Binder mutations against an LprI-like protein from Leminorella

A methionine, long, flexible and greasy, sits amid a largely helical site on the target, a Leminorella protein containing a lysozyme inhibitor LprI-like N-terminal domain.

Target sequence: MKFMLLPAAVLLCFSASIQAETQPEVDCNNAMTTPELNACAEKTFNEADKKLNQAYQALMKTLSQPDEDGLPYSKVKSNLREGQRAWVTFRQKDCDAVFALHSGGTIRSVMYWGCMTDRTSKRTEELTSYIYNE

Starting minibinder, 86 residues: GKESEEEKEKKKEELKELIKEIIELQEKNEMDEAAMFEIAFKLAFLIPKRTFQYLIRLVKGSKNAEAAAQFLKFYLKIELNDIENQ

Here is the predicted structure of the unmutated complex.
Amino acid sequence: MKFMLLPAAVLLCFSASIQAETQPEVDCNNAMTTPELNACAEKTFNEADKKLNQAYQALMKTLSQPDEDGLPYSKVKSNLREGQRAWVTFRQKDCDAVFALHSGGTIRSVMYWGCMTDRTSKRTEELTSYIYNE
Amino acid sequence: GKESEEEKEKKKEELKELIKEIIELQEKNEMDEAAMFEIAFKLAFLIPKRTFQYLIRLVKGSKNAEAAAQFLKFYLKIELNDIENQ
Repeated sequence: MKFMLLPAAVLLCFSASIQAETQPEVDCNNAMTTPELNACAEKTFNEADKKLNQAYQALMKTLSQPDEDGLPYSKVKSNLREGQRAWVTFRQKDCDAVFALHSGGTIRSVMYWGCMTDRTSKRTEELTSYIYNE
Repeated sequence: GKESEEEKEKKKEELKELIKEIIELQEKNEMDEAAMFEIAFKLAFLIPKRTFQYLIRLVKGSKNAEAAAQFLKFYLKIELNDIENQ
């Protein structure tokens, strides 16, 4: 029996099912317990992160043009890509410090997700400013 | 240190009032940066200084007013829970 054709197919079946829904719906208007509030804080970050990814993709698409005299789109694009990778690492480390700063309290996760959300929303604004319509 | 039962009850009432204020402002679409600063400053006397400093950073210059207001509510509810569990 030949199994060498199936290893990747088996992994694909499991991998495909994992991507869809990882989190139950939480009523964040009525959340009151610490675990609920932490989950809602993470959800708020995920929404901000989605907007960041949309802004980044729109910017990369705008920069995907042939280079022009005095405007090297490929160099702008490559530097912004590298800058975004470095910024993602910075966001993580900076907000890990906020989490550690509050290690003695129940607030620590909400403060972490607040840091993550604040950094992400401000970065989205920065990336959006590259796509200037005026 | 230890707080009297009267001080705990007063803090709980103030936190509940601030949560209600945020909800009302959100429902009226009146939650802006100035309103968020006012609420955060009322918190200055209810919370540790370090936590207050980070809340001010969250509010300052936020273009995502909806998200910032949500984090103020999350924070207020966590502090309310901590007092109720004392």

That methionine is target M111, and the binder faces the site with helix 3, helix 4 and the loop between them. Each effect below is judged from a predicted structure, so neither structures nor outcomes are measurements. Every mutant is made from, and compared with, the reference, meaning the best design so far.

1. What does L58M do in binder helix 3? Predicted affinity holds steady. Leucine only grazes target G114 and D118, while methionine rests against both, but binder F71 loses several contacts, perhaps cancelling the gain. The reference stays.

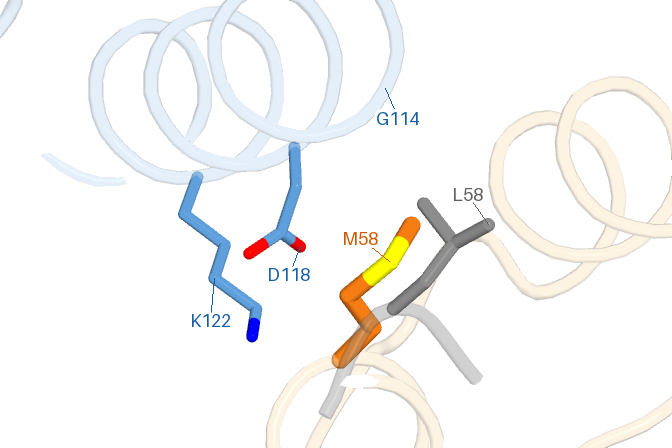
L58M near target G114, D118 and K122, with the old side chain gray, the new one orange and target residues blue. The close-ups each come from a single predicted structure, whose polar contacts are dashed; some don't hold up in repeat predictions, and the text doesn't count them.

2. How does N64D fare in the binder's loop? It is predicted to bind better and becomes the reference. Asparagine brushes target S121, and aspartate also reaches toward target K51, which plausibly attracts its negative charge. Neighboring binder K63 gains contact with target S121 and K122.

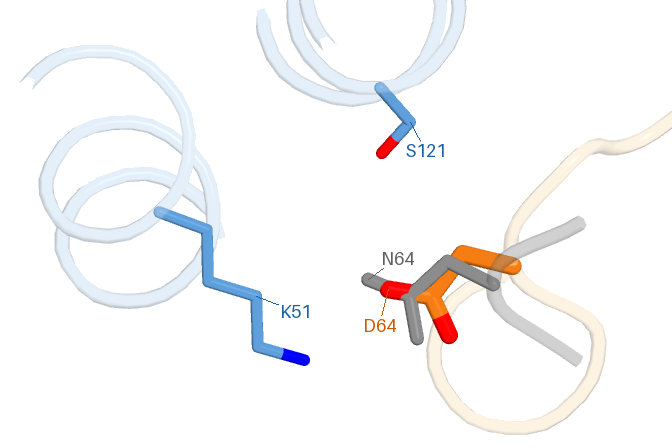
N64D with target K51 and S121.

3. What about D32N, in another binder loop? The model sees no real difference. Neither side chain touches the target consistently, so this charge probably matters little. The mutation is dropped.

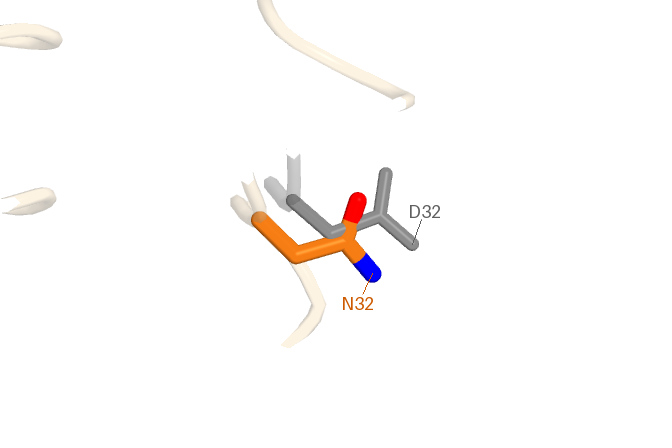
D32N, with no target residue near enough to draw.

4. What follows from F71V in helix 4? Predicted affinity falls, so F71 stays. The ring spans target A41, T44, V110, W113, G114 and T117, whereas valine reaches only G114. Losing that coverage is the likely cost in this reference.

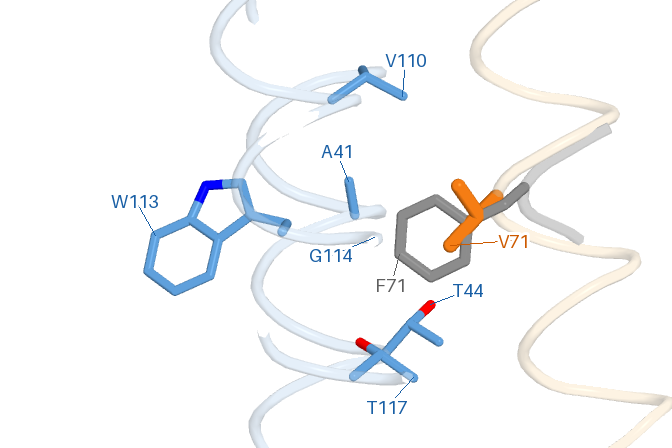
F71V with target A41, T44, V110, W113, G114 and T117.

5. And I78V, further along that helix? This mutant is less likely to bind, by the model, and is set aside. Valine, one carbon smaller, keeps target L37, T106 and I107 but loses T34 and V110. This largely hydrophobic patch appears to need isoleucine's reach.

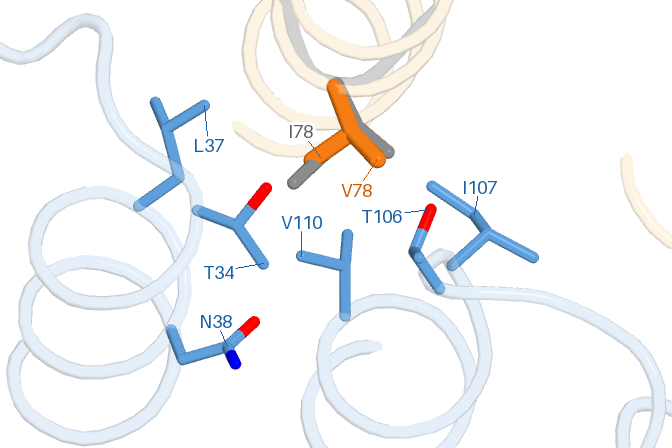
I78V with target T34, L37, T106, I107 and V110.

6. How does R50Q/F74A compare, with mutations in helices 3 and 4? It is predicted to bind worse and is discarded. Glutamine lies against target L101 as arginine does. Alanine trades the ring's contacts with target C40, A41 and V110 for L37 alone. The missing ring is a plausible cause, but the pair cannot separate the two effects.

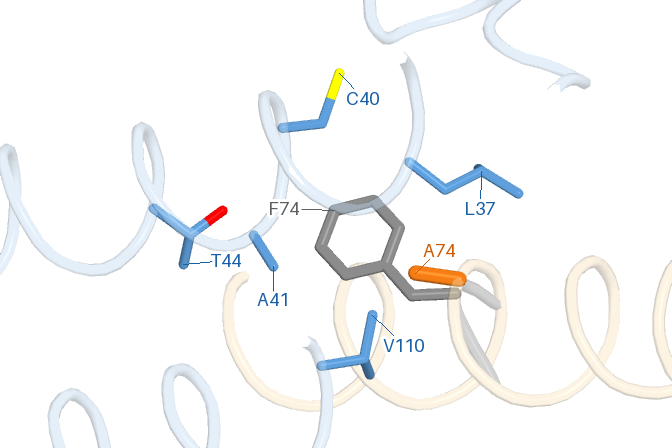
F74A with target L37, C40, A41, T44 and V110.

7. What happens with L58M/K63A? Predicted affinity rises, and both mutations are carried forward. Methionine keeps leucine's contact with target D118. Alanine still touches target S121, K122 and E125, despite losing lysine's salt bridge to E125, and binder T51 gains a hydrogen bond to target H102. A short side chain may sit more comfortably beside K122, but K63A is not tested alone.

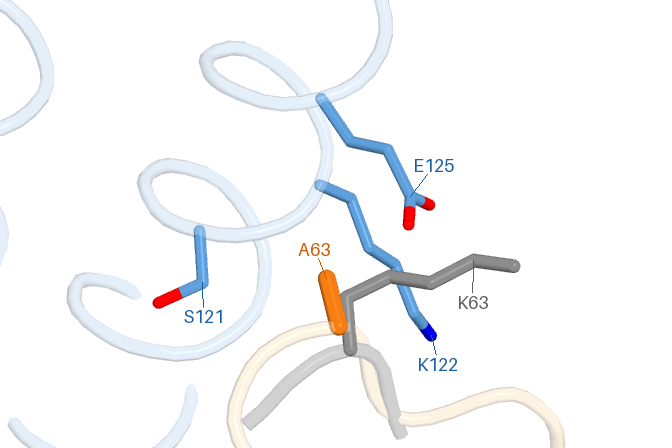
K63A with target S121, K122 and E125.

8. Does T51S in helix 3 change anything? The mutant is about as likely to bind, by the model, and threonine stays. Threonine hydrogen-bonds to target H102 and leans on M111, while serine only skims both. Those contacts seem to contribute little.

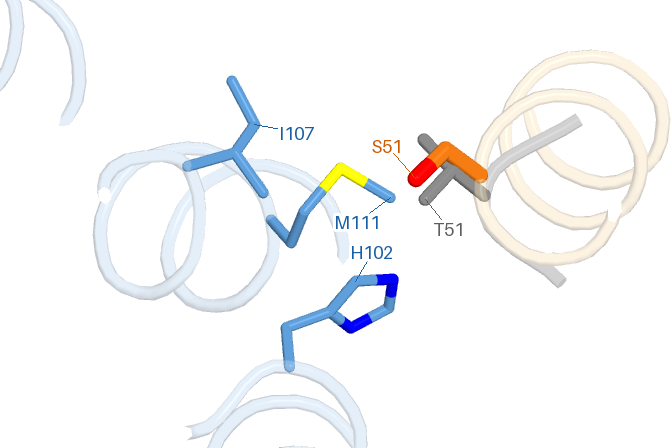
T51S with target H102, I107 and M111.

9. What comes of R50A/K77I, in helices 3 and 4? Predicted affinity drops, and neither mutation is kept. Alanine loses arginine's contact with target L101. Isoleucine still touches target M32 and L37 but lacks lysine's amino group, and the hydrogen bond to the target A31 backbone disappears. Either loss could be responsible.

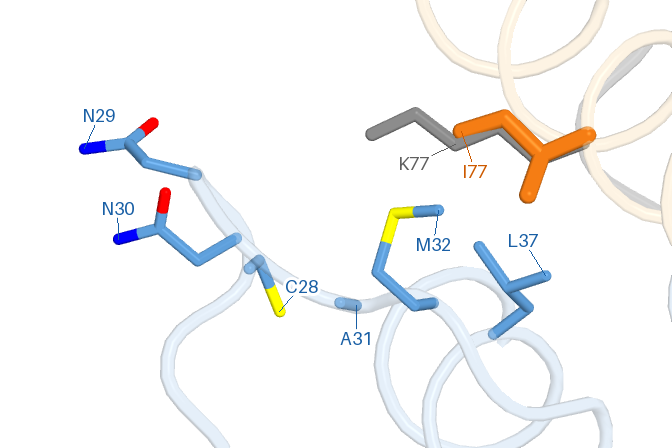
K77I with target residues including A31, M32 and L37.

10. How does the loop mutation K60L perform? It is predicted to bind better and is the new reference. Leucine makes no lasting target contact, and the backbone hydrogen bond to target K122 passes from binder position 60 to R57. Binder F71 shifts from target A41 and T44 toward M111, and binder F74 reaches target C28. The benefit may be indirect, as leucine's own contacts cannot explain it.

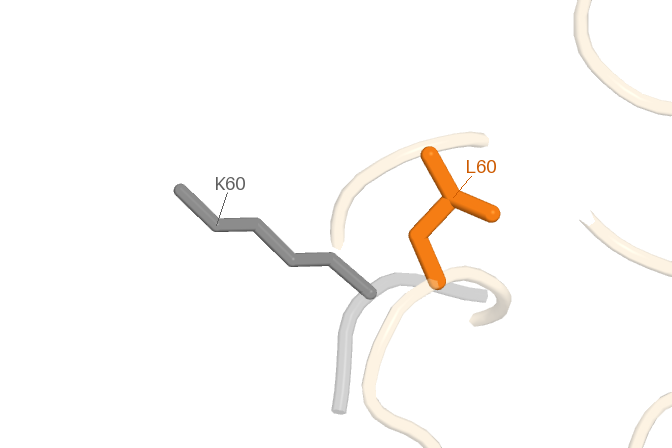
K60L, with no target residue near enough to draw.

11. What does F71V do in this reference? Predicted affinity is essentially unchanged, and F71 remains. The ring now covers target V110, M111 and G114, while valine finds T44, G114 and T117. Unlike in mutant 4, this is a fairly even exchange, suggesting that the ring's value depends on how the helix sits.

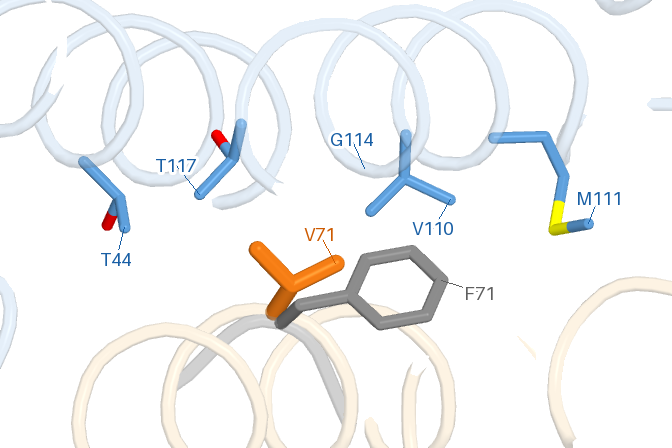
F71V with target T44, V110, M111, G114 and T117.

12. What about F74V, one turn along? By the model, binding becomes less likely, so F74 stays. Phenylalanine covers target C28, L37, C40 and A41, but valine touches only L37 and V110, and binder K77 loses its hydrogen bond. This nonpolar surface seems to favor a large ring, consistent with mutant 6.

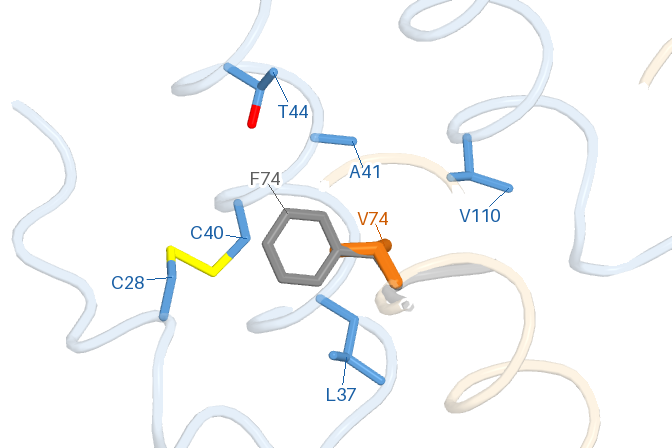
F74V with target C28, L37, C40, A41, T44 and V110.

13. Does K73M in helix 4 matter? Predicted affinity stays much the same, and the mutation is not kept. Lysine just brushes target N29, and methionine has no stable partner, so the position appears peripheral.

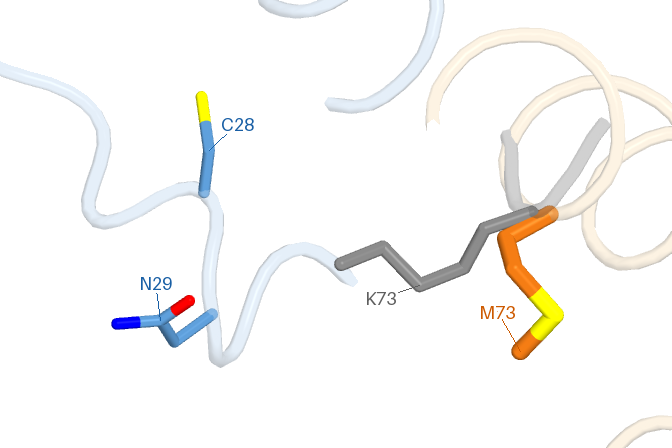
K73M with target C28 and N29.

14. How does K77P fare in the same helix? It is predicted to bind far worse and is dropped. Proline retains target L37 but loses the hydrogen bond to the target A31 backbone, and binder R50, T51 and R57 lose contacts too. With its rigid ring and no backbone NH, proline probably distorts the helix as well.

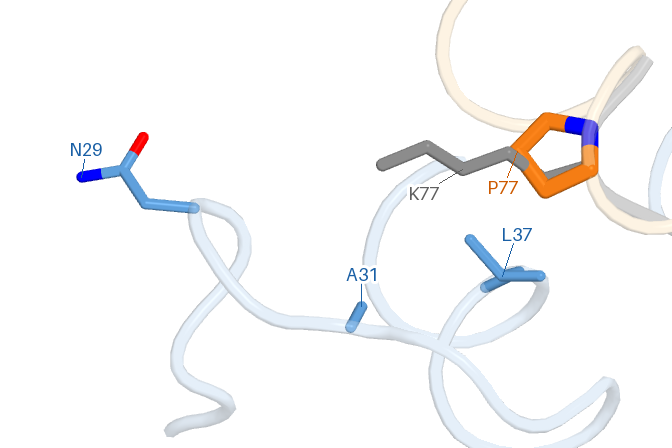
K77P with target N29, A31 and L37.

15. What is the effect of D64Q in the loop? Predicted affinity falls sharply, so D64 stays. Aspartate now forms a salt bridge with target K51, whereas neutral glutamine makes no consistent contact. Asparagine also trails aspartate, which points to the negative charge as the useful feature.

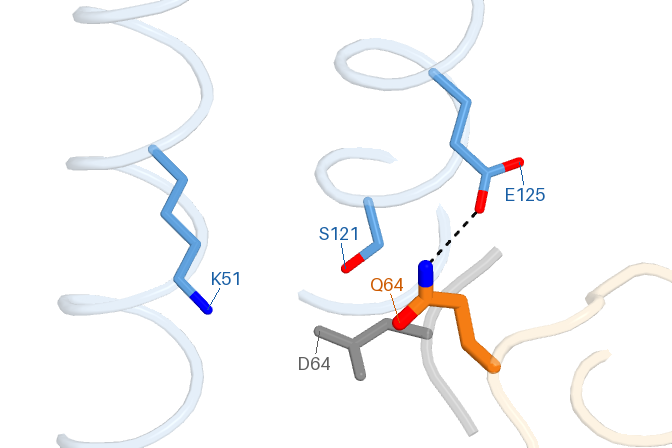
D64Q with target K51, S121 and E125.

16. And S62L, in the same loop? This mutant is much less likely to bind, by the model, and is discarded. Serine only grazes target D118 and K122. Leucine presses against target T117 and D118, while binder M58 loses D118 and binder R57 loses its bond to K122. The added bulk probably crowds out its neighbors.

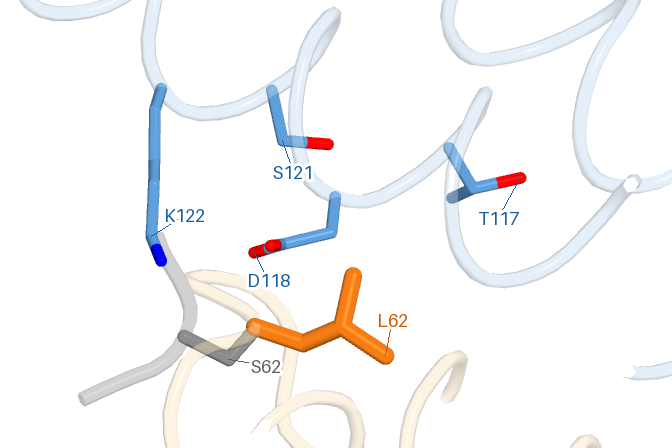
S62L with target T117, D118, S121 and K122.

17. What does A63S do next door? It is predicted to bind worse, so alanine remains. Alanine nestles against target S121, K122 and E125. Serine hydrogen-bonds to the S121 backbone and keeps E125, but both it and binder R57 lose K122. The hydroxyl may shift the loop at a cost its new bond does not repay.

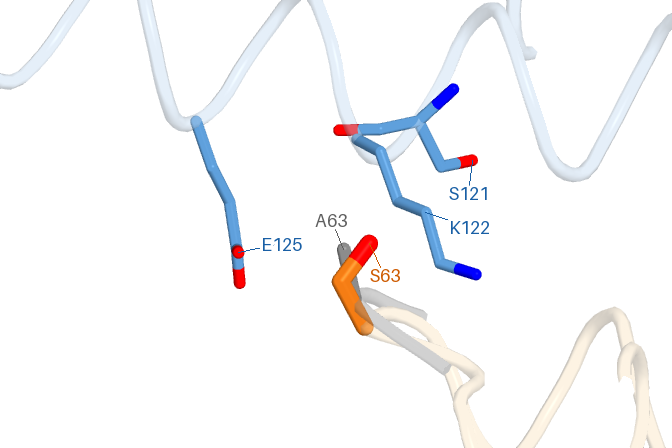
A63S with target S121, K122 and E125.

18. How does Y54I in helix 3 turn out? Predicted affinity rises, and the mutation is kept. Tyrosine by now touches only target L101, whereas isoleucine settles against V98 and M111. A compact aliphatic side chain seems to suit this greasy spot. Binder N81 also gains a hydrogen bond to target T34.

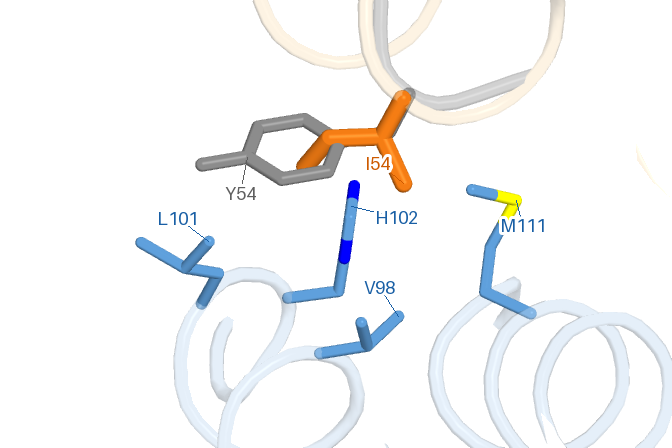
Y54I with target V98, L101, H102 and M111.

The best design carries Y54I/L58M/K60L/K63A/N64D. It is predicted to bind far better than the start, and its modelled interface is confident.

Final sequence: GKESEEEKEKKKEELKELIKEIIELQEKNEMDEAAMFEIAFKLAFLIPKRTFQILIRMVLGSADAEAAAQFLKFYLKIELNDIENQ

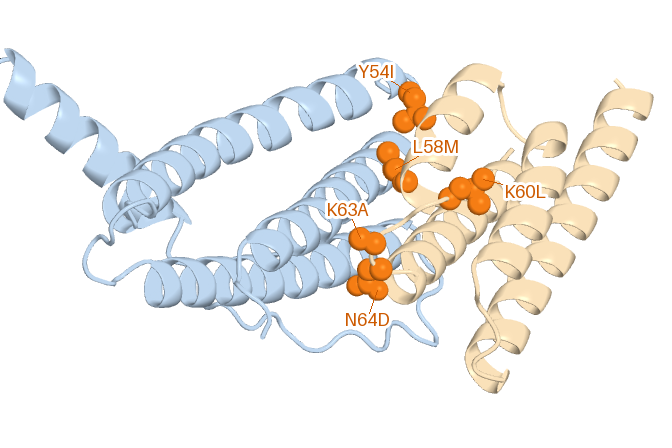
The final complex, with the target pale blue, the binder pale orange and side chains that differ from the start as orange spheres.

The predictions favor hydrophobic coverage along both binder helices: isoleucine at 54 against target V98 and M111, phenylalanine at 74 over target C28, L37, C40 and A41, and isoleucine at 78 against target T34, L37, T106 and V110. Binder F71 and Y75 also cover target V110 and M111, though the need for a ring at 71 depends on context. At the edge, binder K77, N81 and D82 supply hydrogen bonds to target A31, M32, T34 and T106.

In the binder's loop, the predictions favor a negative charge at 64 facing target K51, small residues at 62 and 63, with alanine ahead of serine at 63, and leucine over lysine at 60. They argue against shrinking 74 or 78, adding bulk at 62, neutralizing 64, or placing proline at 77.